Engineer: An arginine on one of the target's helices has binder side chains gathered all around it. The target is a bacterial STAS domain-containing protein, and the binder is a 66-residue minibinder.

Target sequence: MDPEEILQITSTSDDQNPGWIQVNLAGKLSSDAAKWFRSEINRLLISGYREIDLDLSSLQYIDSFGLAELVPAYLGACEKKGTLRIINPRRLIRHILVSAHLDDVIEIGPAQEK

Starting binder: SNERVLDEYVEDGNVPLALFEDNGEFIVAGDGEEVEFKSEKDARKLFEKKAEQFRKTFKELRKMLQ

The predicted pose of the binder on its target:
Amino acid sequence: MDPEEILQITSTSDDQNPGWIQVNLAGKLSSDAAKWFRSEINRLLISGYREIDLDLSSLQYIDSFGLAELVPAYLGACEKKGTLRIINPRRLIRHILVSAHLDDVIEIGPAQEK
Amino acid sequence: SNERVLDEYVEDGNVPLALFEDNGEFIVAGDGEEVEFKSEKDARKLFEKKAEQFRKTFKELRKMLQ
């Protein structure tokens, strides 16, 4: 299955904050899509972005493969002297992230209301 | 909002479905949806129904892999 069929990645930058980018995930962060997600984050870091807001407002599900790629993505940003933070997770997604203790490593914002 | 988790359905270490309480409302979250109820009883009915659907789907997948 093509990872673009289960996960959509879009991004928005801001001319007033050139090192910043917001990356929106829609669909499911699982299976081969998780590796594609990490590849896309690496591409953004190579392009010079340093502060990444990972917007999970449209993410419907994350499994263990998706969880396994979040910390390496965060560490990749930190290696470039930047950061990655998670914003707008839906209720179930936030519960999964916190249950995995990712909030001990990555800043995770409040759950998005429906 | 001061939410709490009332129950979750776990499958192979993953959580595809959970039941929440938040500010007096009860929420069933799974399948990319959230459904709100004023009654815990009604929310739990839906939670159990969806959990059973996940169990059936998983059981059928295991049969196909044999």
């Amino acid at each position: 299955m093509d990872p673009e069929e289960i996960l959509q990645i879009t991004s928005t930058s801001d001319d007033q904050n050139p090192g910043w980018i917001q990356v929106n995930l829609a669909g499911k962060l699982s299976s081969d899509a998780a590796k594609w997600f990490r590849s896309e984050i690496n591409r953004l870091l190579i392009s010079g972005y340093r502060e990444i807001d990972l917007d999970l407002s449209s993410l419907q599900y994350i499994d263990s493969f998706g969880l396994a790629e979040l910390v390496p993505a965060y560490l990749g940003a930190c290696e470039k002297k930047g950061t990655l933070r998670i914003i707008n997770p839906r209720r179930l997604i936030r519960h999964i992230l916190v249950s995995a203790h990712l909030d001990d490593v990555i800043e995770i914002g409040p759950a998005q209301e429906k | 909002s001061n939410e709490r988790v009332l129950d979750e359905y776990v499958e192979d270490g993953n959580v595809p479905l959970a039941l929440f309480e938040d500010n007096g409302e009860f929420i069933v979250a799974g399948d990319g949806e959230e459904v709100e109820f004023k009654s815990e009883k009604d929310a739990r009915k839906l939670f159990e129904k969806k959990a059973e659907q996940f169990r059936k789907t998983f059981k059928e997948l295991r049969k196909m892999l044999q």

How do they meet?

Analyst: Every structure and outcome here is a prediction, with no affinity measurement behind it. That arginine is the target's R91. The binder's E3, D22 and E34 form salt bridges with it, while F20 and I27 pack against it. F20 also reaches the target's L92 and H95, and the binder's V5 and E8 meet H95 too. Binder loop residues N14 and P16 lie along the target's stretch from Y61 to S64.

Engineer: The first round makes the binder substitution E8Q. Is predicted binding stronger or weaker?

Analyst: Neither; about equal, so the starting design stays. On the binder's first strand, glutamine hydrogen-bonds to the target's H95 as glutamate does, suggesting that the charge is dispensable. Around the target's R91, the binder's D22 gains packing and E3 loses it.

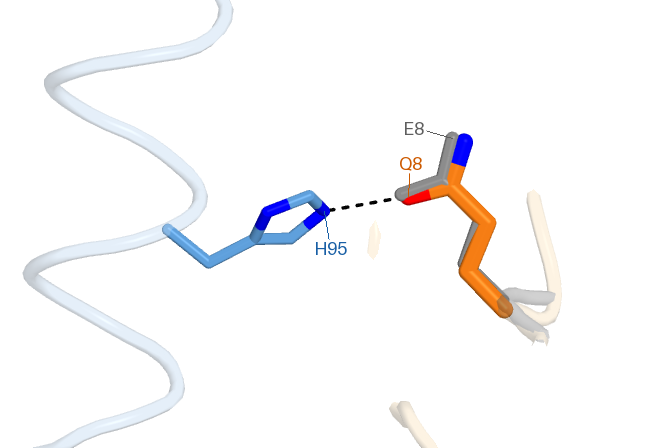
E8Q beside the target's H95, with the old side chain gray, the new one orange and target residues blue. Here and below, any dashes link polar atoms that lie close in one sampled model; a bond that most other predictions lack is treated as absent in the text.

Engineer: Would you label D22E a predicted gain, loss or neutral?

Analyst: Neutral, and it is not kept. The longer acid on the second strand preserves the salt bridge to the target's R91. It also comes near the target's E113, where like charges might offset any benefit.

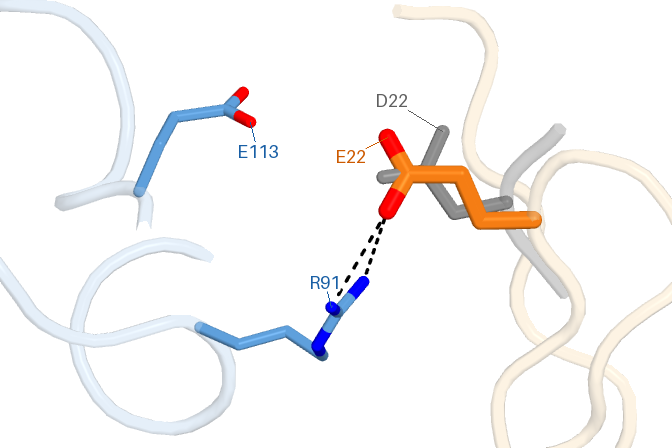
D22E with the target's R91 and E113.

Engineer: Suppose E3A, E8Q and V15P go in together. Is that a predicted upgrade?

Analyst: No, a large downgrade, with no reliable placement on the target. Alanine cannot make E3's salt bridge to the target's R91, and proline constrains the loop where V15 grazes the target's Y61, L92 and I96. E8Q is tolerated alone, so suspicion falls on the other two.

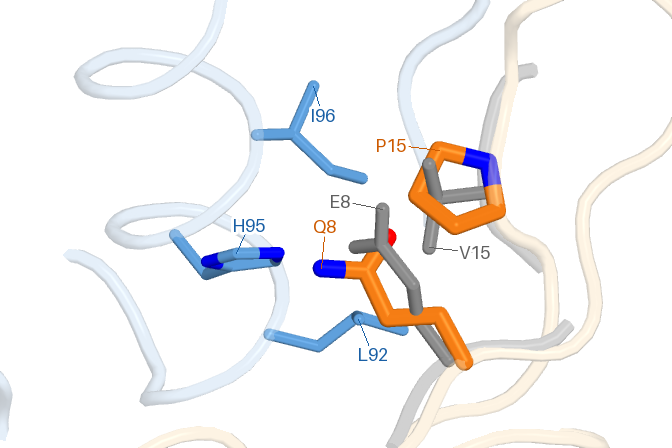
V15P and E8Q laid onto the earlier design's pose, near the target's L92, H95 and I96.

Engineer: Is E8I expected to outperform the best design so far?

Analyst: No, it underperforms badly, and its docking is uncertain. Isoleucine's side chain cannot hydrogen-bond to the target's H95. Since glutamate and glutamine both can, this position probably needs a polar tip.

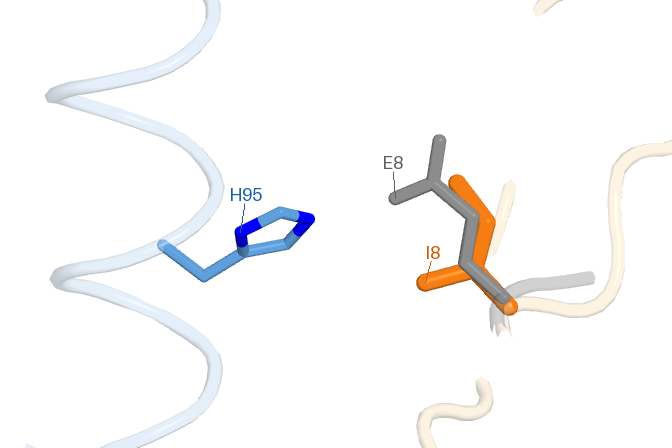
E8I laid onto the earlier design's pose, beside the target's H95.

Engineer: True or false: V5S would cost some predicted binding.

Analyst: True, a great deal, and no trustworthy complex emerges. V5, on the first strand, packs against the ring of the target's H95. Serine is smaller, polar and less inclined to form strands, so both packing and local structure may suffer.

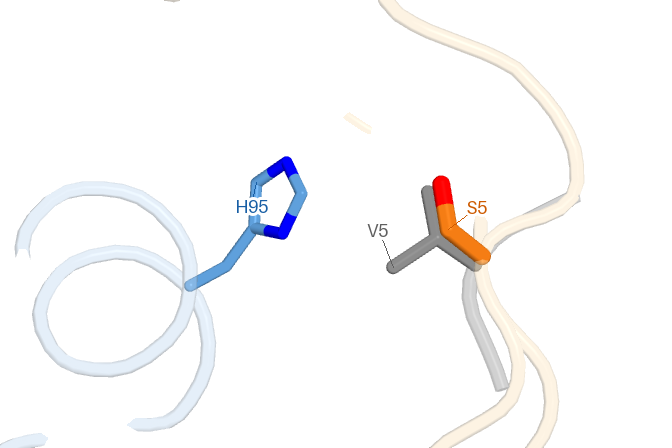
V5S laid onto the earlier design's pose, beside the target's H95.

Engineer: With E3K, A29L and E34F, does the prediction come out stronger or weaker?

Analyst: Much weaker, without a dependable binding arrangement. E3 and E34 both lose the charge that pairs with the target's R91, and lysine could repel it. Leucine adds bulk where A29 skims the target's L92. The lost salt bridges are a plausible cause, but the effects cannot be separated.

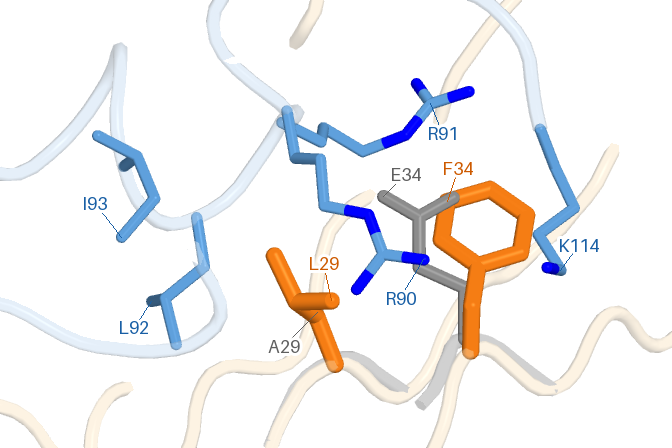
E34F and A29L laid onto the earlier design's pose, with the target's R90, R91, L92, I93 and K114.

Engineer: How do the predictions label K50R: gain, loss or neutral?

Analyst: Neutral, so the starting design remains. Position 50 is on the binder's helix, and neither lysine nor arginine makes lasting contact with the target. The positive charge is also unchanged.

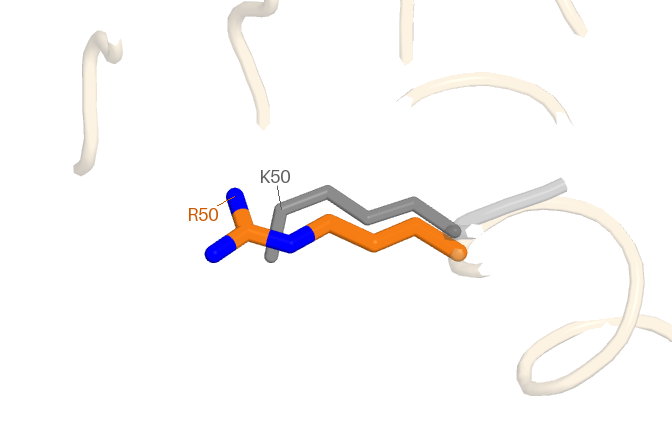
K50R, with no target residue close enough to draw.

Engineer: Would swapping in E3D, N14F and D22Y be a modelled upgrade?

Analyst: No, a steep downgrade, and the binder's position becomes unclear. At the target's R91, E3D shortens one acid and D22Y removes another. Phenylalanine also replaces N14, which packs on the target's D63 and hydrogen-bonds to the backbone of S64, something the ring cannot do. Any of these could contribute.

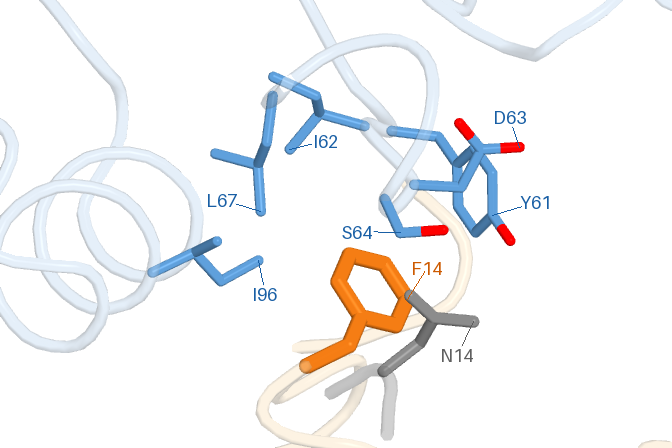
N14F with the target's Y61, I62, D63, S64, L67 and I96.

Engineer: Does combining E8Q, D22E and R62K outperform the starting design in the predictions?

Analyst: Yes, it outperforms and becomes the best design so far, with all three carried forward. Q8 keeps the hydrogen bond to the target's H95, and E22 the salt bridge to R91. The binder's helix position 62 has no stable target contact before or after. E8Q and D22E are each neutral alone and R62K is untested alone, so the source of the gain is unresolved.

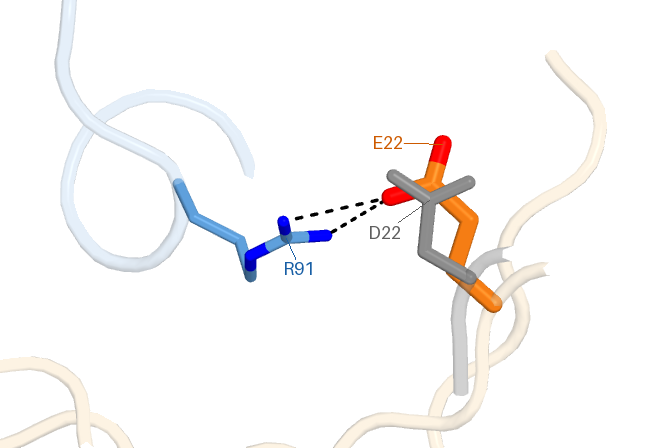
D22E beside the target's R91.

Engineer: True or false: adding N14S is predicted to cost binding.

Analyst: False; it gains a lot and is carried forward. Asparagine packs on the target's D63 and bonds to the S64 backbone. Serine keeps the D63 packing, packs on and hydrogen-bonds to Y61, and bonds to the backbone of I62. Meanwhile the binder's D12 picks up S64 through a backbone hydrogen bond. The smaller polar side chain seems to let the two loops fit more closely.

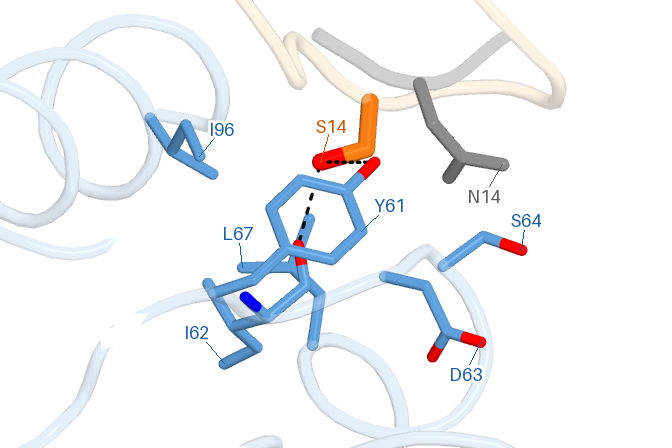
N14S with the target's Y61, I62, D63, S64, L67 and I96.

Engineer: Now K50R on this updated design: stronger or weaker, as modelled?

Analyst: Weaker, so K50 stays. The position still makes no lasting target contact, yet the binder's V15 loses its packing on the target's I96. Any effect is presumably indirect, and a substitution that is neutral in one design need not be in another.

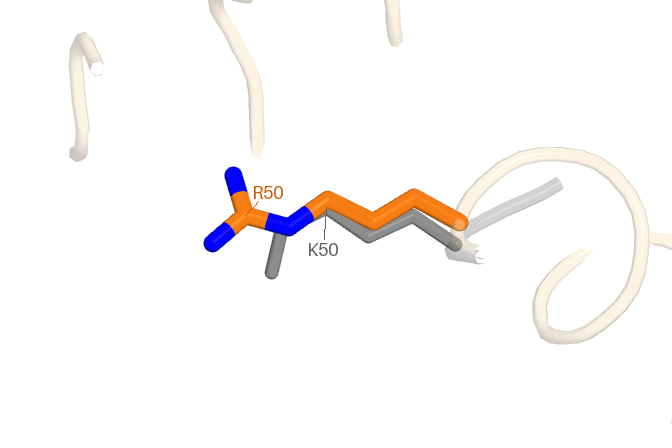
K50R in the updated design, with no target residue near enough to show.

Engineer: Is E33D a computed gain, loss or neutral?

Analyst: A large loss. E33, on the fourth strand, only brushes the target's R90, and the shorter aspartate has no persistent contact. Elsewhere, the binder's D12 loses its bond to the target's S64, and S14 stops packing on Y61 and D63. That loosened loop may account for the drop, though the link to position 33 is unclear.

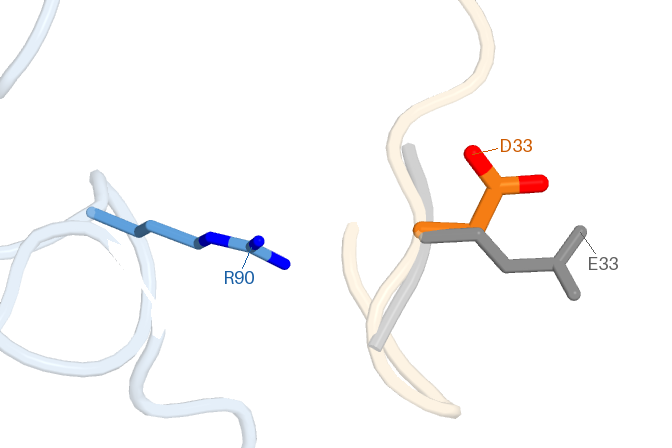
E33D beside the target's R90.

Engineer: Suppose the round brings E3D, P16E and L17N. An upgrade in the predictions?

Analyst: No, a severe downgrade, with no credible docked structure. E3D shortens a partner of the target's R91. P16E removes the proline ring that rests on the target's Y61, and L17N makes a hydrophobic strand position near the target's L92 polar. None is isolated here.

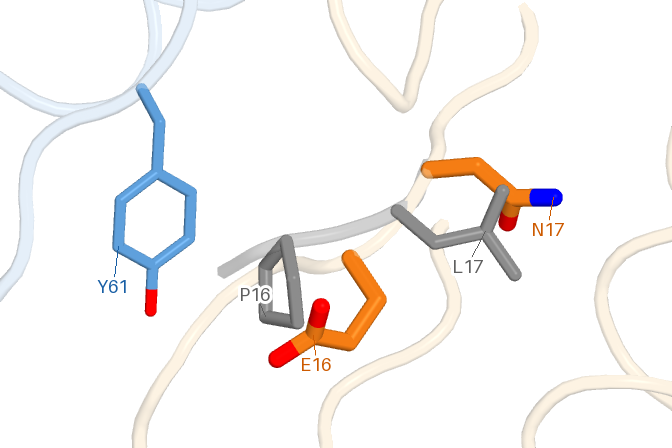
P16E and L17N with the target's Y61.

Engineer: Should E34D outperform the best design so far, going by the modelling?

Analyst: No, it underperforms by a wide margin and cannot be placed with confidence. From the fourth strand, E34 both packs on the target's R91 and forms a salt bridge with it. Aspartate has the same charge but is a carbon shorter, so reach appears to matter.

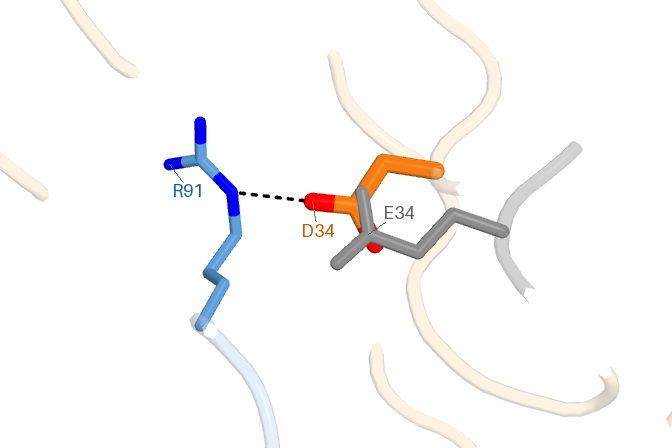
E34D beside the target's R91.

Engineer: True or false: L17F, E22D and E33R together would cost predicted binding.

Analyst: True, much is lost. Locally, little changes: position 17 still grazes the target's L92, position 33 grazes R90, and D22 keeps the R91 salt bridge. But the binder's D12 loses its bond to the target's S64, S14 its bond to the I62 backbone, and P16 its packing on Y61. That loop again looks sensitive, though no single substitution can be blamed.

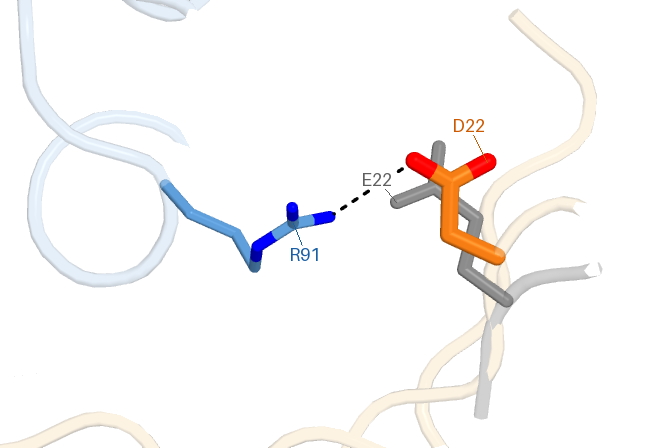
E22D beside the target's R91.

Engineer: For G32H, is expected binding stronger or weaker?

Analyst: Far weaker. This loop glycine makes a backbone hydrogen bond to the target's R90. Histidine instead packs on and hydrogen-bonds to the target's K28 and Q60, while the binder's S14 loses its packing on Y61. The new contacts apparently fail to compensate, and the loop may also need glycine's flexibility.

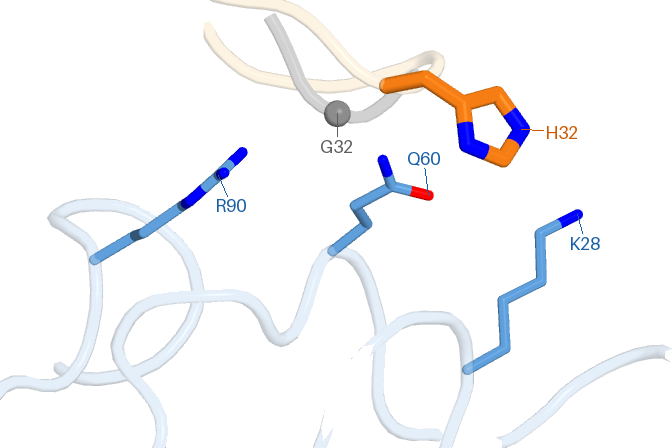
G32H with the target's K28, Q60 and R90.

Engineer: What predicted label goes on V15L, P16L and G30D together: gain, loss or neutral?

Analyst: A heavy loss, leaving the pose in doubt. By now V15 packs on the target's H95 and I96, and P16 on Y61, so leucines could crowd both spots. G30D adds a charge close to the target's hydrophobic L92. Their individual shares are unknown.

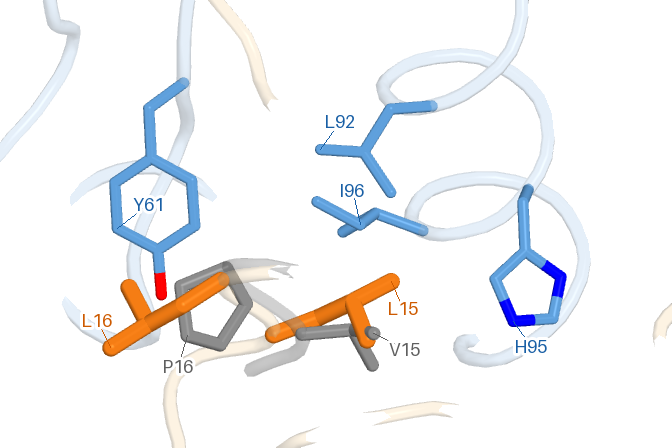
V15L and P16L laid onto the earlier design's pose, with the target's Y61, L92, H95 and I96.

Engineer: Would L61K in the binder be a predicted upgrade?

Analyst: Yes, an upgrade, and it is carried forward. Neither leucine nor lysine at this helix position stays in touch with the target, so contacts do not explain it. Lysine might suit the binder's own surface better, but that is conjecture.

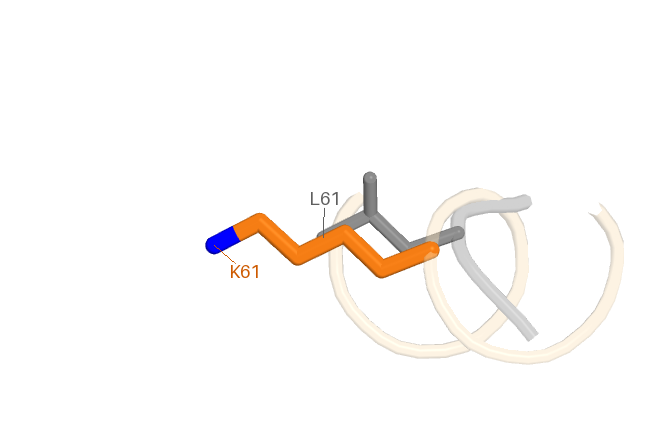
The binder's L61K, with no target residue close enough to draw.

Engineer: And is F20Y predicted to outperform the best design so far?

Analyst: No, it underperforms, so F20 stays. From the second strand, phenylalanine packs on the target's R91, L92 and H95. Tyrosine keeps the R91 and H95 packing and adds a hydrogen bond to H95, but loses L92. The hydrophobic contact seems worth more than the hydroxyl's bond.

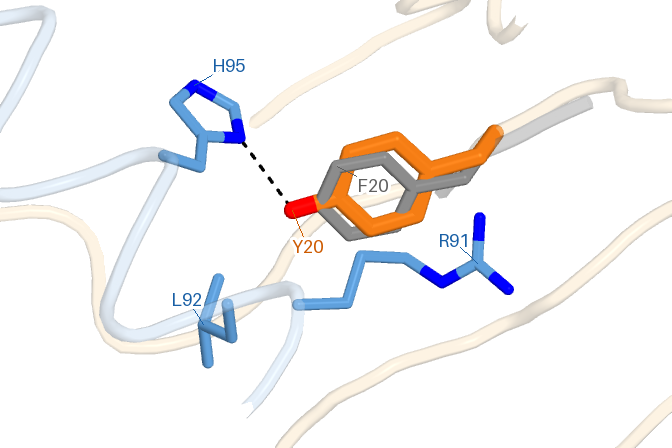
F20Y with the target's R91, L92 and H95.

Engineer: Which design comes out best overall?

Analyst: The one carrying E8Q, N14S, D22E, L61K and R62K. It is predicted to bind far better than the start, with a confidently modelled interface.

Final binder: SNERVLDQYVEDGSVPLALFEENGEFIVAGDGEEVEFKSEKDARKLFEKKAEQFRKTFKEKKKMLQ

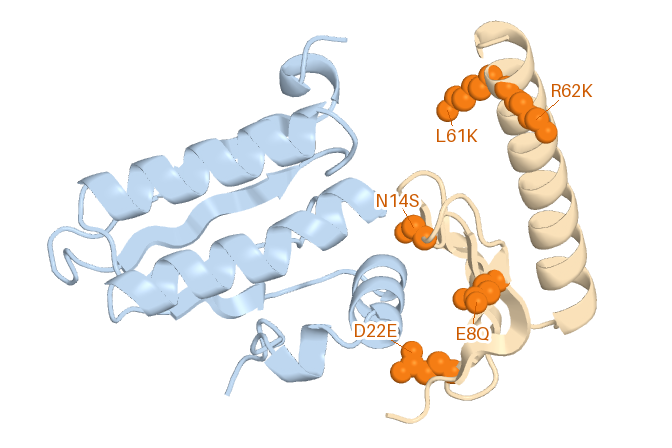
The final complex, with the target pale blue, the binder pale orange and side chains that differ from the start as orange spheres.

Engineer: So what does this target want from a binder?

Analyst: Around the target's R91, the predictions favor acids at binder positions 3, 22 and 34, with I27 packing alongside. Position 34 appears to need glutamate's length, while either acid forms the salt bridge from 22. Position 3 is only changed in combinations, so its evidence is less direct.

Along the target's L92, H95 and I96, they favor hydrophobic packing from the binder's V5, V15 and F20, plus glutamine or glutamate at position 8 to hydrogen-bond with H95. Against the target's Y61 to S64, they favor a small polar serine at binder position 14, the largest single gain, supported by P16 and the D12 backbone bond.

They disfavor shortening the binder's E33 or E34, replacing G32 with a bulky residue, putting serine at 5 or isoleucine at 8, and adding a hydroxyl to F20. Positions away from the target can also shift predicted binding in either direction, and a new contact is not necessarily a benefit if it displaces one that already fits.